Researcher: The target is a nuclear transport factor 2 family protein from Verrucomicrobiota: MDTNNTISLPAVVASFLGAANRFDAVAAAACFTSDATFRDNGREFIGTAAIERLMTESNEVRPHITVTSAKVDGTTAGIVGTVVGNFPESPVELDFEFQLQDGKISQLTVS

The starting nanobody, numbered sequentially along its chain, is: QVQLQESGGGLVQAGGSLRLSCAASGSISSFNSSGWYRQAPGKEREFVATILSDGDIYYADSVKGRFTISRDNAKNTVYLQMNSLKPEDTAVYYCAVEGDDEDGNDDITYYWGQGTQVTVSS

Co-folded model of the target and the binder:
Amino acid sequence: MDTNNTISLPAVVASFLGAANRFDAVAAAACFTSDATFRDNGREFIGTAAIERLMTESNEVRPHITVTSAKVDGTTAGIVGTVVGNFPESPVELDFEFQLQDGKISQLTVS
Amino acid sequence: QVQLQESGGGLVQAGGSLRLSCAASGSISSFNSSGWYRQAPGKEREFVATILSDGDIYYADSVKGRFTISRDNAKNTVYLQMNSLKPEDTAVYYCAVEGDDEDGNDDITYYWGQGTQVTVSS
């Protein structure tokens, strides 16, 4: 049966998730604009160097993100993801809100 | 394009067992993860279990010790063995597979099946 049940993501968002799921902090940070903001649970990381360090730290617990739904509206992409890994909250459902600029991520908020 | 087909659902008495299967077909080069989610009437879809390509396995707390996920890579099939079923396990069970885009640009793609109904009666 052809169900056509594929979640469509903007190219840079799919690239970021692929990099994150293979623990490639350099590739993940390269998906962001140079002045991008990553907000995680009330903390804020500005610029690709800070984001790369955040991703490097996060990779210690080997997180894996599965997208369960997505809503793309112009330059905004909102996804719901299940994150599993070696951390006490696993499995956890998180909201990822992306703002996009010129084919890169200018803001990501994880809540 | 990958297509997923779930099977093995049905009606079972509480305390019983079912085994779900999800066979993947189409052009996919590798799976990064395979898993099961479920949706009960009036509820949001919830995580049940996943198996990653490196063999790591994760379960929702509500199913630990009762459900076992496994994967047969030769058949591109993921299984969910469900034991000691309870009425609260009643839901549509969806297979989810994460794979790489065949264009080689490292983009991730998420595939979902149409679901199989599991009904656990007391």
């Amino acid at each position: 049966m052809d169900t056509n049940n594929t979640i469509s993501l903007p190219a840079v968002v799919a690239s970021f998730l692929g990099a994150a799921n293979r623990f490639d902090a350099v590739a993940a940070a390269a998906c962001f604009t140079s002045d991008a903001t990553f907000r995680d649970n009330g903390r804020e990381f500005i610029g690709t160097a800070a984001i790369e360090r955040l991703m490097t730290e996060s990779n210690e617990v080997r997180p894996h993100i599965t997208v369960t739904s997505a809503k793309v509206d112009g330059t905004t992409a909102g996804i719901v993801g299940t994150v599993v890994g070696n951390f006490p909250e696993s499995p956890v459902e998180l909201d990822f809100e992306f703002q996009l600029q010129d084919g890169k991520i200018s803001q990501l908020t994880v809540s | 394009q990958v297509q997923l087909q779930e099977s093995g659902g049905g009606l079972v008495q509480a305390g019983g067992s079912l085994r779900l299967s999800c066979a993947a077909s189409g052009s996919i080069s590798s799976f990064n993860s395979s898993g099961w989610y479920r949706q009960a009437p009036g509820k949001e879809r919830e995580f049940v279990a996943t198996i990653l390509s490196d063999g790591d396995i994760y379960y929702a707390d509500s199913v630990k010790g009762r459900f076992t996920i496994s994967r047969d890579n030769a058949k591109n099939t993921v299984y969910l063995q469900m034991n000691s079923l309870k009425p609260e396990d009643t839901a549509v069970y969806y297979c989810a597979v994460e794979g790489d885009d065949e264009d080689g640009n490292d983009d991730i793609t998420y595939y979902w099946g149409q679901g199989t109904q599991v009904t656990v009666s007391s």

Modeller: All structures and binding effects here are computed, not measured.

Researcher: What happens with lysine in place of Ser33 in CDR1 and glutamate in place of Asp106 in CDR3?

Modeller: The pair is predicted to weaken binding greatly. Ser33 rests against target His64, and Asp106 forms a salt bridge with target Arg22. The variant has no reliable pose, so the cause is unclear.

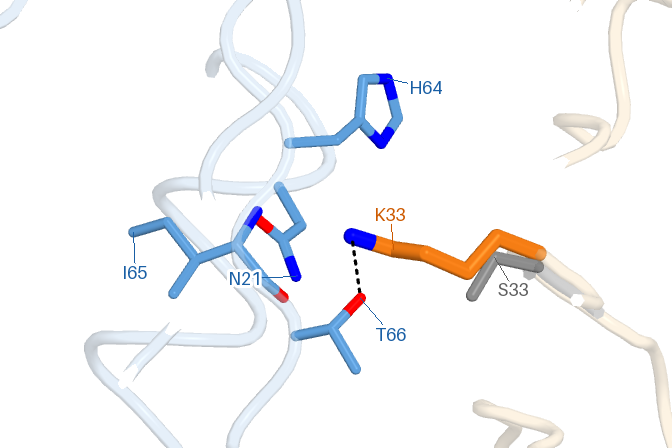
Lysine in place of Ser33 near target His64, with the old side chain gray, the new one orange and target residues blue. Only one of the repeated predictions is pictured each time, with dashes for its possible hydrogen bonds; the text goes by what most predictions agree on, which may be fewer bonds.

Researcher: And tyrosine in place of Leu52 in CDR2, with arginine in place of Tyr111 in CDR3?

Modeller: This is expected to be a much weaker binder. Leu52 lies against target His64, while Tyr111 only grazes the target's N-terminal loop. Tyrosine might crowd the histidine, but again no dependable pose emerges.

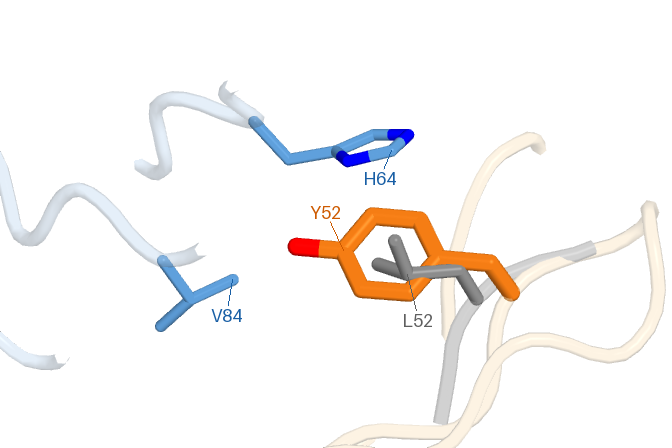
Tyrosine in place of Leu52, with target His64 and Val84.

Researcher: Serine in place of Asp107, in CDR3?

Modeller: That is predicted to be neutral, so it isn't kept. Serine gives up contact with target Ala14 but preserves the hydrogen bond to Ser15, suggesting that the charge is dispensable.

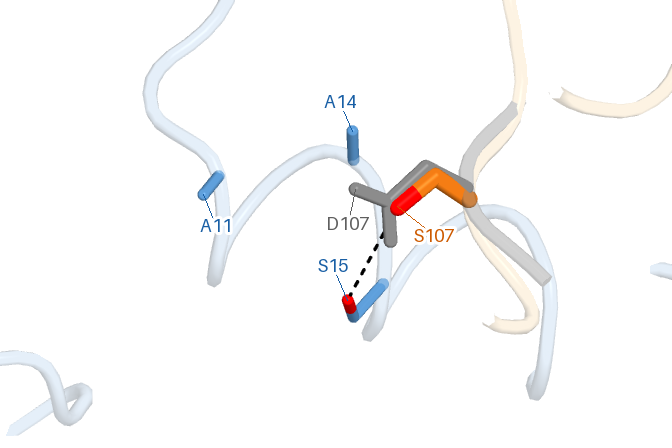
Serine in place of Asp107, with target Ala14 and Ser15.

Researcher: Asparagine in place of Ser33, with glutamate in place of Asp107?

Modeller: Together they are predicted to strengthen binding greatly, and this becomes the current lead. Asn33 still meets target His64. Glu107 trades the Ser15 hydrogen bond for contact with Ala11 as well as Ala14. Its extra methylene may suit these helical alanines, though neither edit can claim the gain alone.

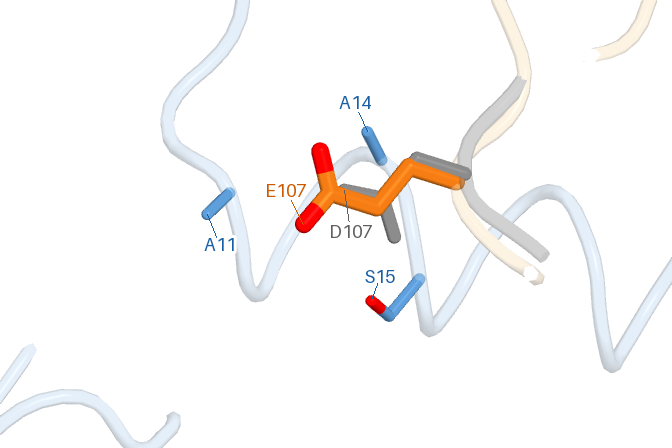
Glutamate in place of Asp107, with target Ala11, Ala14 and Ser15.

Researcher: Lysine in place of Leu52 and tryptophan in place of Asp56, both in CDR2?

Modeller: They are predicted to be strongly deleterious. Lys52 adds hydrogen bonds to target His64 and the Asn21 backbone, while Trp56, like the aspartate, hardly reaches the target. Framework Tyr37 loses target Thr68, but the contacts don't explain so large a drop.

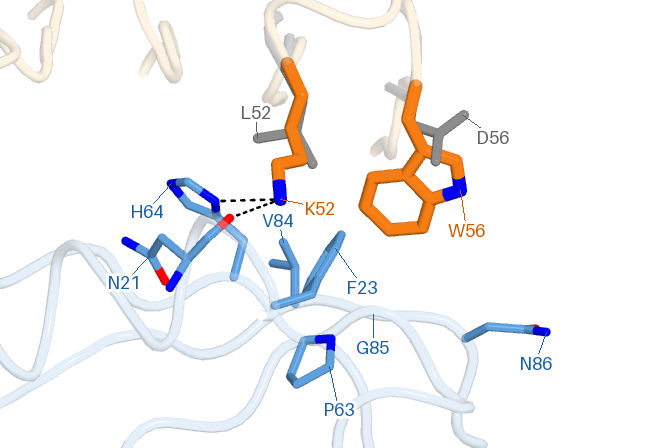
Lysine in place of Leu52 and tryptophan in place of Asp56, with target Asn21, His64 and Asn86.

Researcher: Serine in place of Asn33, with leucine in place of Thr50 in CDR2?

Modeller: A weaker binder is expected. Ser33 hydrogen-bonds to target His64, but Leu50 leaves Val84 for that same histidine, and the binder's Glu98 stops packing against it. The larger side chain may disturb a snug arrangement.

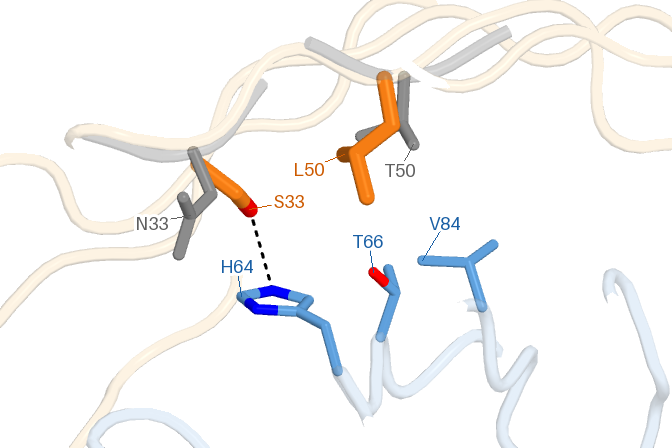
Serine in place of Asn33 and leucine in place of Thr50, with target His64 and Val84.

Researcher: Asparagine in place of Tyr58 in CDR2, and aspartate in place of Tyr111?

Modeller: These are predicted to weaken binding. The Tyr58 ring covers target Val84 and Gly85, whereas asparagine reaches only Val84, and the binder's Tyr37 and Thr50 also lose strand contacts. A new hydrogen bond from Asp111 to target Thr6 apparently cannot compensate.

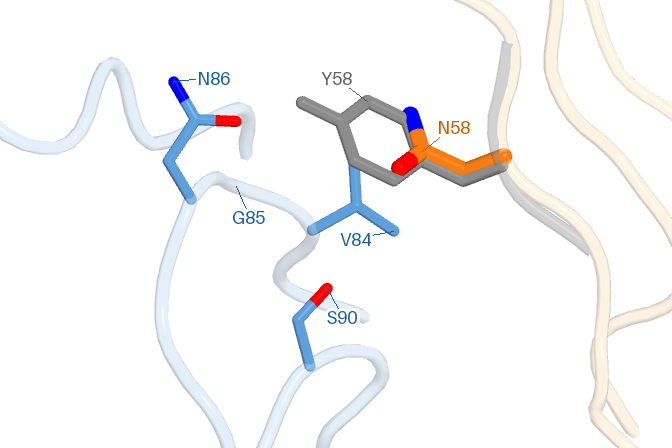
Asparagine in place of Tyr58, with target Val84 and Gly85.

Researcher: Aspartate in place of Glu107, with valine in place of Ile108?

Modeller: The combination is predicted to be strongly deleterious. Asp107 swaps target Ala11 for Ser15. Val108 still sits against Ala14, Leu17 and Gly18, but the backbone hydrogen bond to Ala14 disappears, which may loosen CDR3 on the helix.

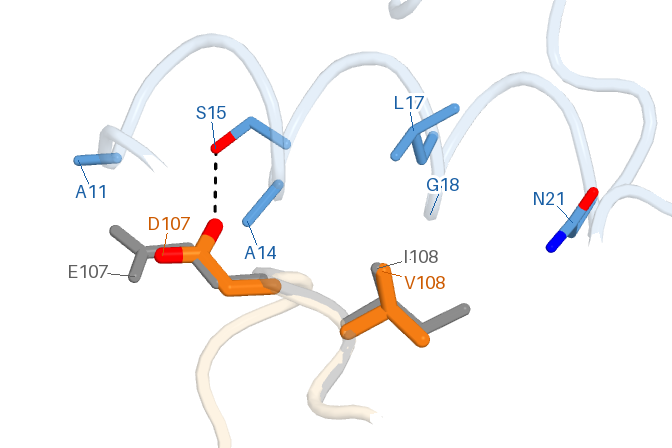
Valine in place of Ile108 and aspartate in place of Glu107, with target Ala14, Ser15, Leu17 and Gly18.

Researcher: Tyrosine in place of Glu107 and valine in place of Tyr110?

Modeller: That is expected to be a weaker binder. Tyr110 contacts target Leu9, Thr66 and Val67 and hydrogen-bonds to the backbones of Ile7 and Ile65; valine keeps only Thr66. In a shifted pose, Tyr107 takes over Leu9 and Val67, seemingly an incomplete substitute.

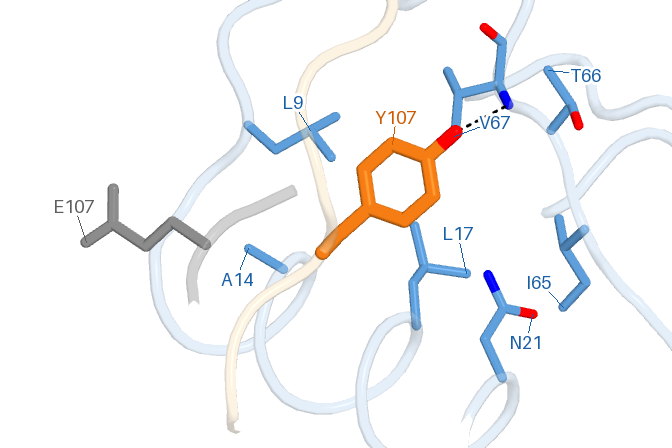
Tyrosine in place of Glu107, with target Leu9, Ala14, Leu17 and Val67, and the old binder laid onto the new pose.

Researcher: Tyrosine in place of Asp100, in CDR3?

Modeller: This edit is predicted to be beneficial and joins the current lead. The aspartate has no lasting target contact, while tyrosine lies against Gly18. Lacking a side chain, glycine probably leaves room for a flat ring on the helix.

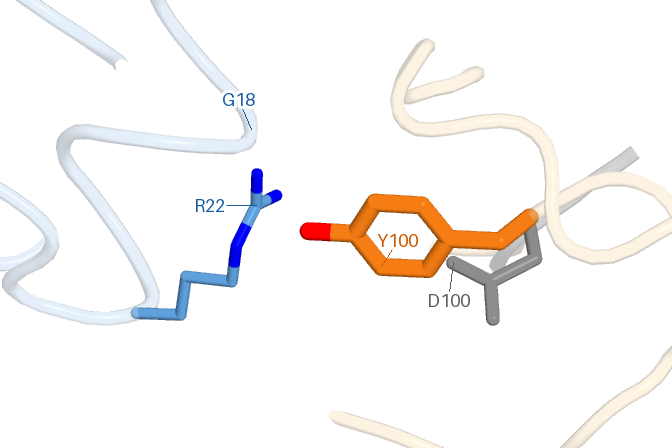
Tyrosine in place of Asp100, with target Gly18 and Arg22.

Researcher: Glutamine in place of Glu98 and methionine in place of Tyr110, both in CDR3?

Modeller: They are predicted to weaken binding sharply. Gln98 hydrogen-bonds to target Asn21 instead of His64, and the binder's Asn33 loses that histidine too. Met110 misses target Leu9 and has no hydroxyl for the Ile65 backbone. Either edit could be responsible.

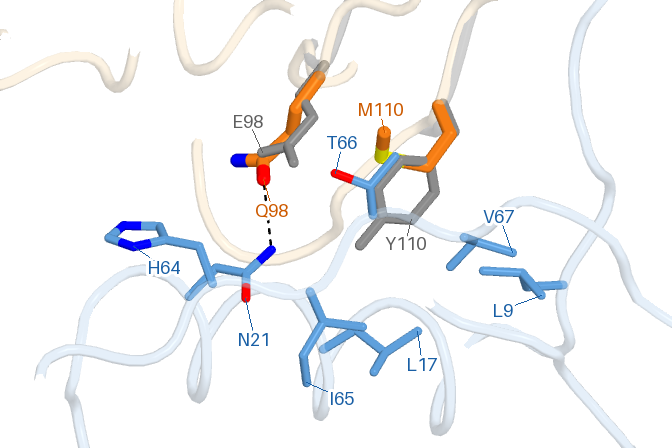
Methionine in place of Tyr110 and glutamine in place of Glu98, with target Leu9, Asn21, His64 and Ile65.

Researcher: Methionine in place of Tyr58, with leucine in place of Ile108?

Modeller: Expect a much weaker binder. Methionine preserves the contacts with target Val84 and Gly85, but Leu108 holds only Gly18, losing Leu17, Ala14 and the backbone hydrogen bond. Branching close to the backbone may fit better here, although the binder's Tyr37, Phe47 and Thr50 also lose contacts.

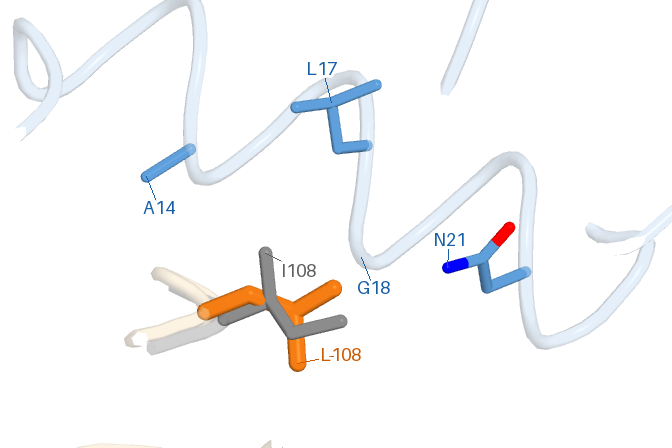
Leucine in place of Ile108, with target Ala14, Leu17 and Gly18.

Researcher: Leucine in place of Glu107, on its own?

Modeller: It is predicted to be deleterious. Leucine touches target Ala14 and Ser15 but misses Ala11. This spot may prefer a polar tip to a wholly hydrophobic side chain.

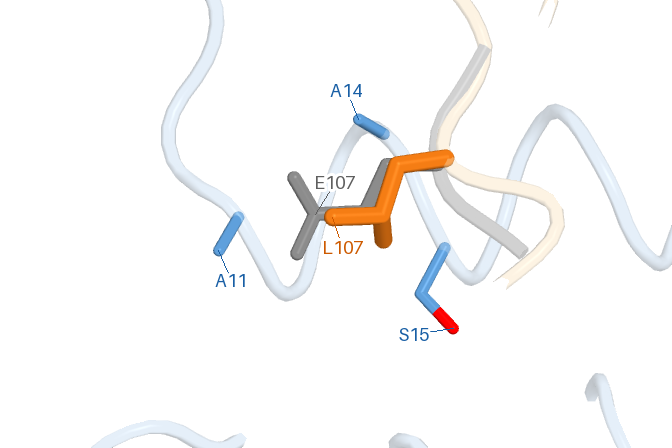
Leucine in place of Glu107, with target Ala11, Ala14 and Ser15.

Researcher: Glutamine in place of Tyr100 and tryptophan in place of Asp106?

Modeller: Binding is predicted to weaken. Gln100 hydrogen-bonds to target Arg22 and the Gly18 backbone, and Trp106 leans on Arg22, which Asp106 only brushes in the current lead. The added contacts don't explain the decline; losing the ring over Gly18 might.

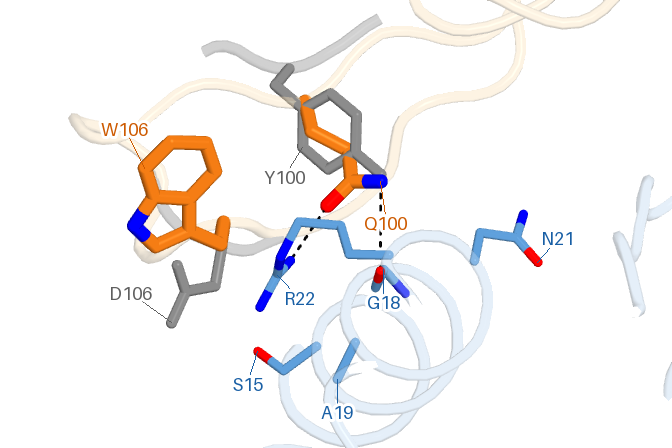
Tryptophan in place of Asp106 and glutamine in place of Tyr100, with target Gly18 and Arg22.

Researcher: Glycine in place of Asp106, with valine in place of Ile108?

Modeller: The pair is predicted to strengthen binding, and both enter the current lead. The Gly106 backbone hydrogen-bonds to target Arg22, and this time Val108 keeps its backbone bond to Ala14. The binder's Tyr100 gains target Asn21, and its Glu98 gains Thr66. Glycine's flexibility may let the loop settle, but neither edit is isolated.

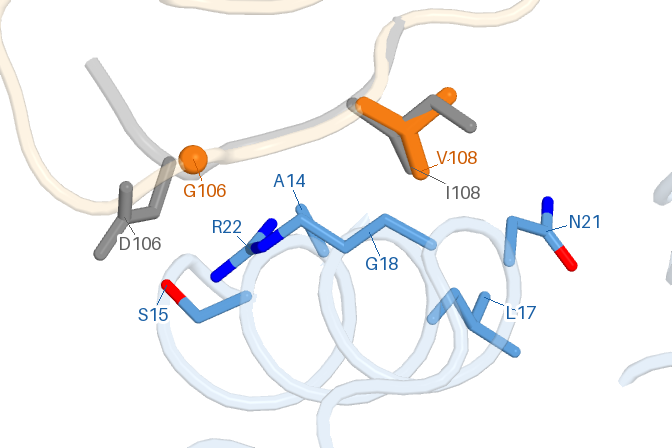
Valine in place of Ile108 and glycine in place of Asp106, with target Ala14, Gly18 and Arg22.

Researcher: Tyrosine in place of Asn105 in CDR3, and isoleucine in place of Tyr110?

Modeller: These are predicted to be strongly deleterious. Position 105, previously barely engaged, gains a backbone hydrogen bond to target Arg22. However, Ile110 retains only Val67, losing Leu9, Thr66 and hydrogen bonds to Ile7, Asn21 and Ile65, which is the likelier cause.

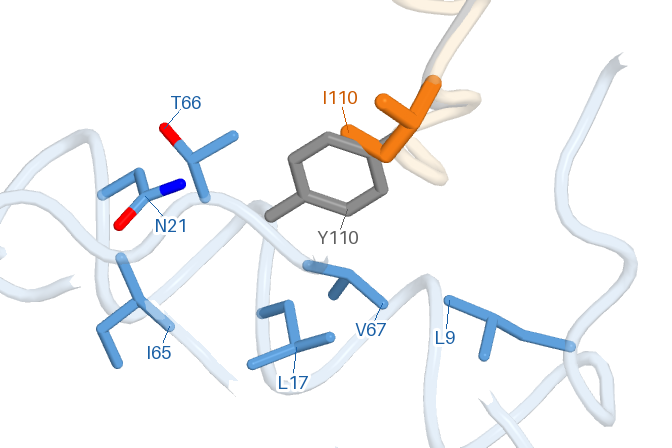
Isoleucine in place of Tyr110, with target Leu9, Asn21, Ile65 and Val67.

Researcher: Arginine in place of Leu52, with aspartate in place of Glu107?

Modeller: The pair is predicted to be neutral, so the current lead stands. Arg52 reaches target Phe23 and hydrogen-bonds to His64 and the Asn21 backbone, but approaches the like-charged Arg62. Asp107 exchanges target Ala11 for a hydrogen bond to Ser15. Gains and losses may cancel.

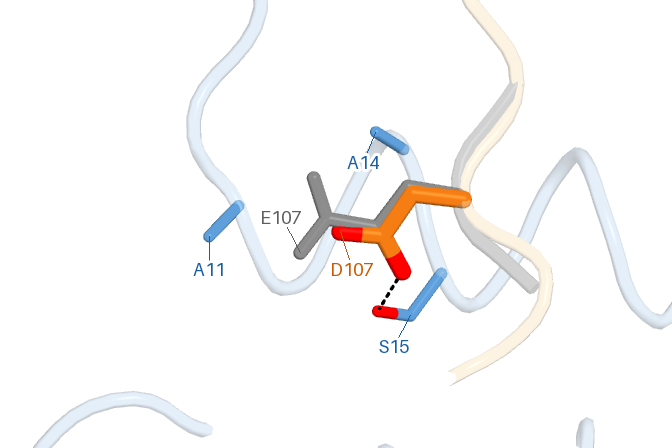
Aspartate in place of Glu107, with target Ala11, Ala14 and Ser15.

Researcher: Which design is best overall?

Modeller: The one carrying Asn33, Tyr100, Gly106, Glu107 and Val108. It has a confidently modelled interface and is expected to be a much stronger binder than the start: QVQLQESGGGLVQAGGSLRLSCAASGSISSFNNSGWYRQAPGKEREFVATILSDGDIYYADSVKGRFTISRDNAKNTVYLQMNSLKPEDTAVYYCAVEGYDEDGNGEVTYYWGQGTQVTVSS

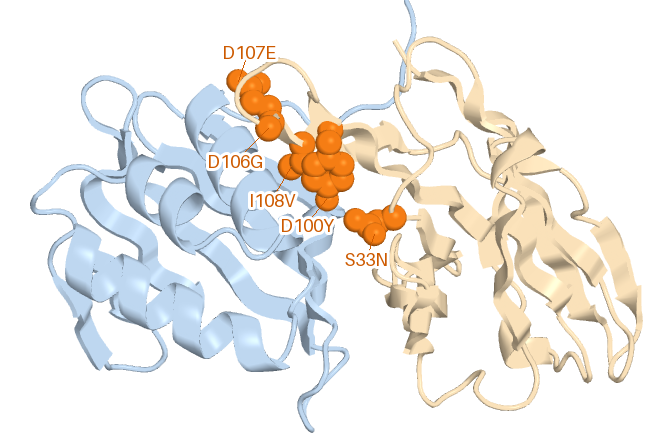
The final complex, with the target pale blue, the binder pale orange and side chains that differ from the start as orange spheres.

Researcher: What does this target want from a binder?

Modeller: Along the target helix, the predictions favor tyrosine at binder position 100 over Gly18, glutamate at 107 beside Ala11 and Ala14, and a beta-branched residue at 108 against Leu17, with valine succeeding alongside Gly106. Tyr110 appears central, combining a ring against target Leu9 and Val67 with hydrogen bonding, while the backbones of binder residues 110 and 112 pair with target Ile7 and Asn5.

Across the strands, they favor keeping the binder's Asn33, Leu52 and Glu98 around target His64, and its Tyr37, Phe47, Thr50 and Tyr58 over Thr66, Thr68, Thr82 and Val84. Binder Asp54 pairs with target Arg62.

They disfavor leucine at 107 and, on evidence from paired edits only, leucine at 108 and non-aromatic replacements for Tyr58 or Tyr110. Extra hydrogen bonds do not reliably improve predicted binding, especially when existing packing is lost.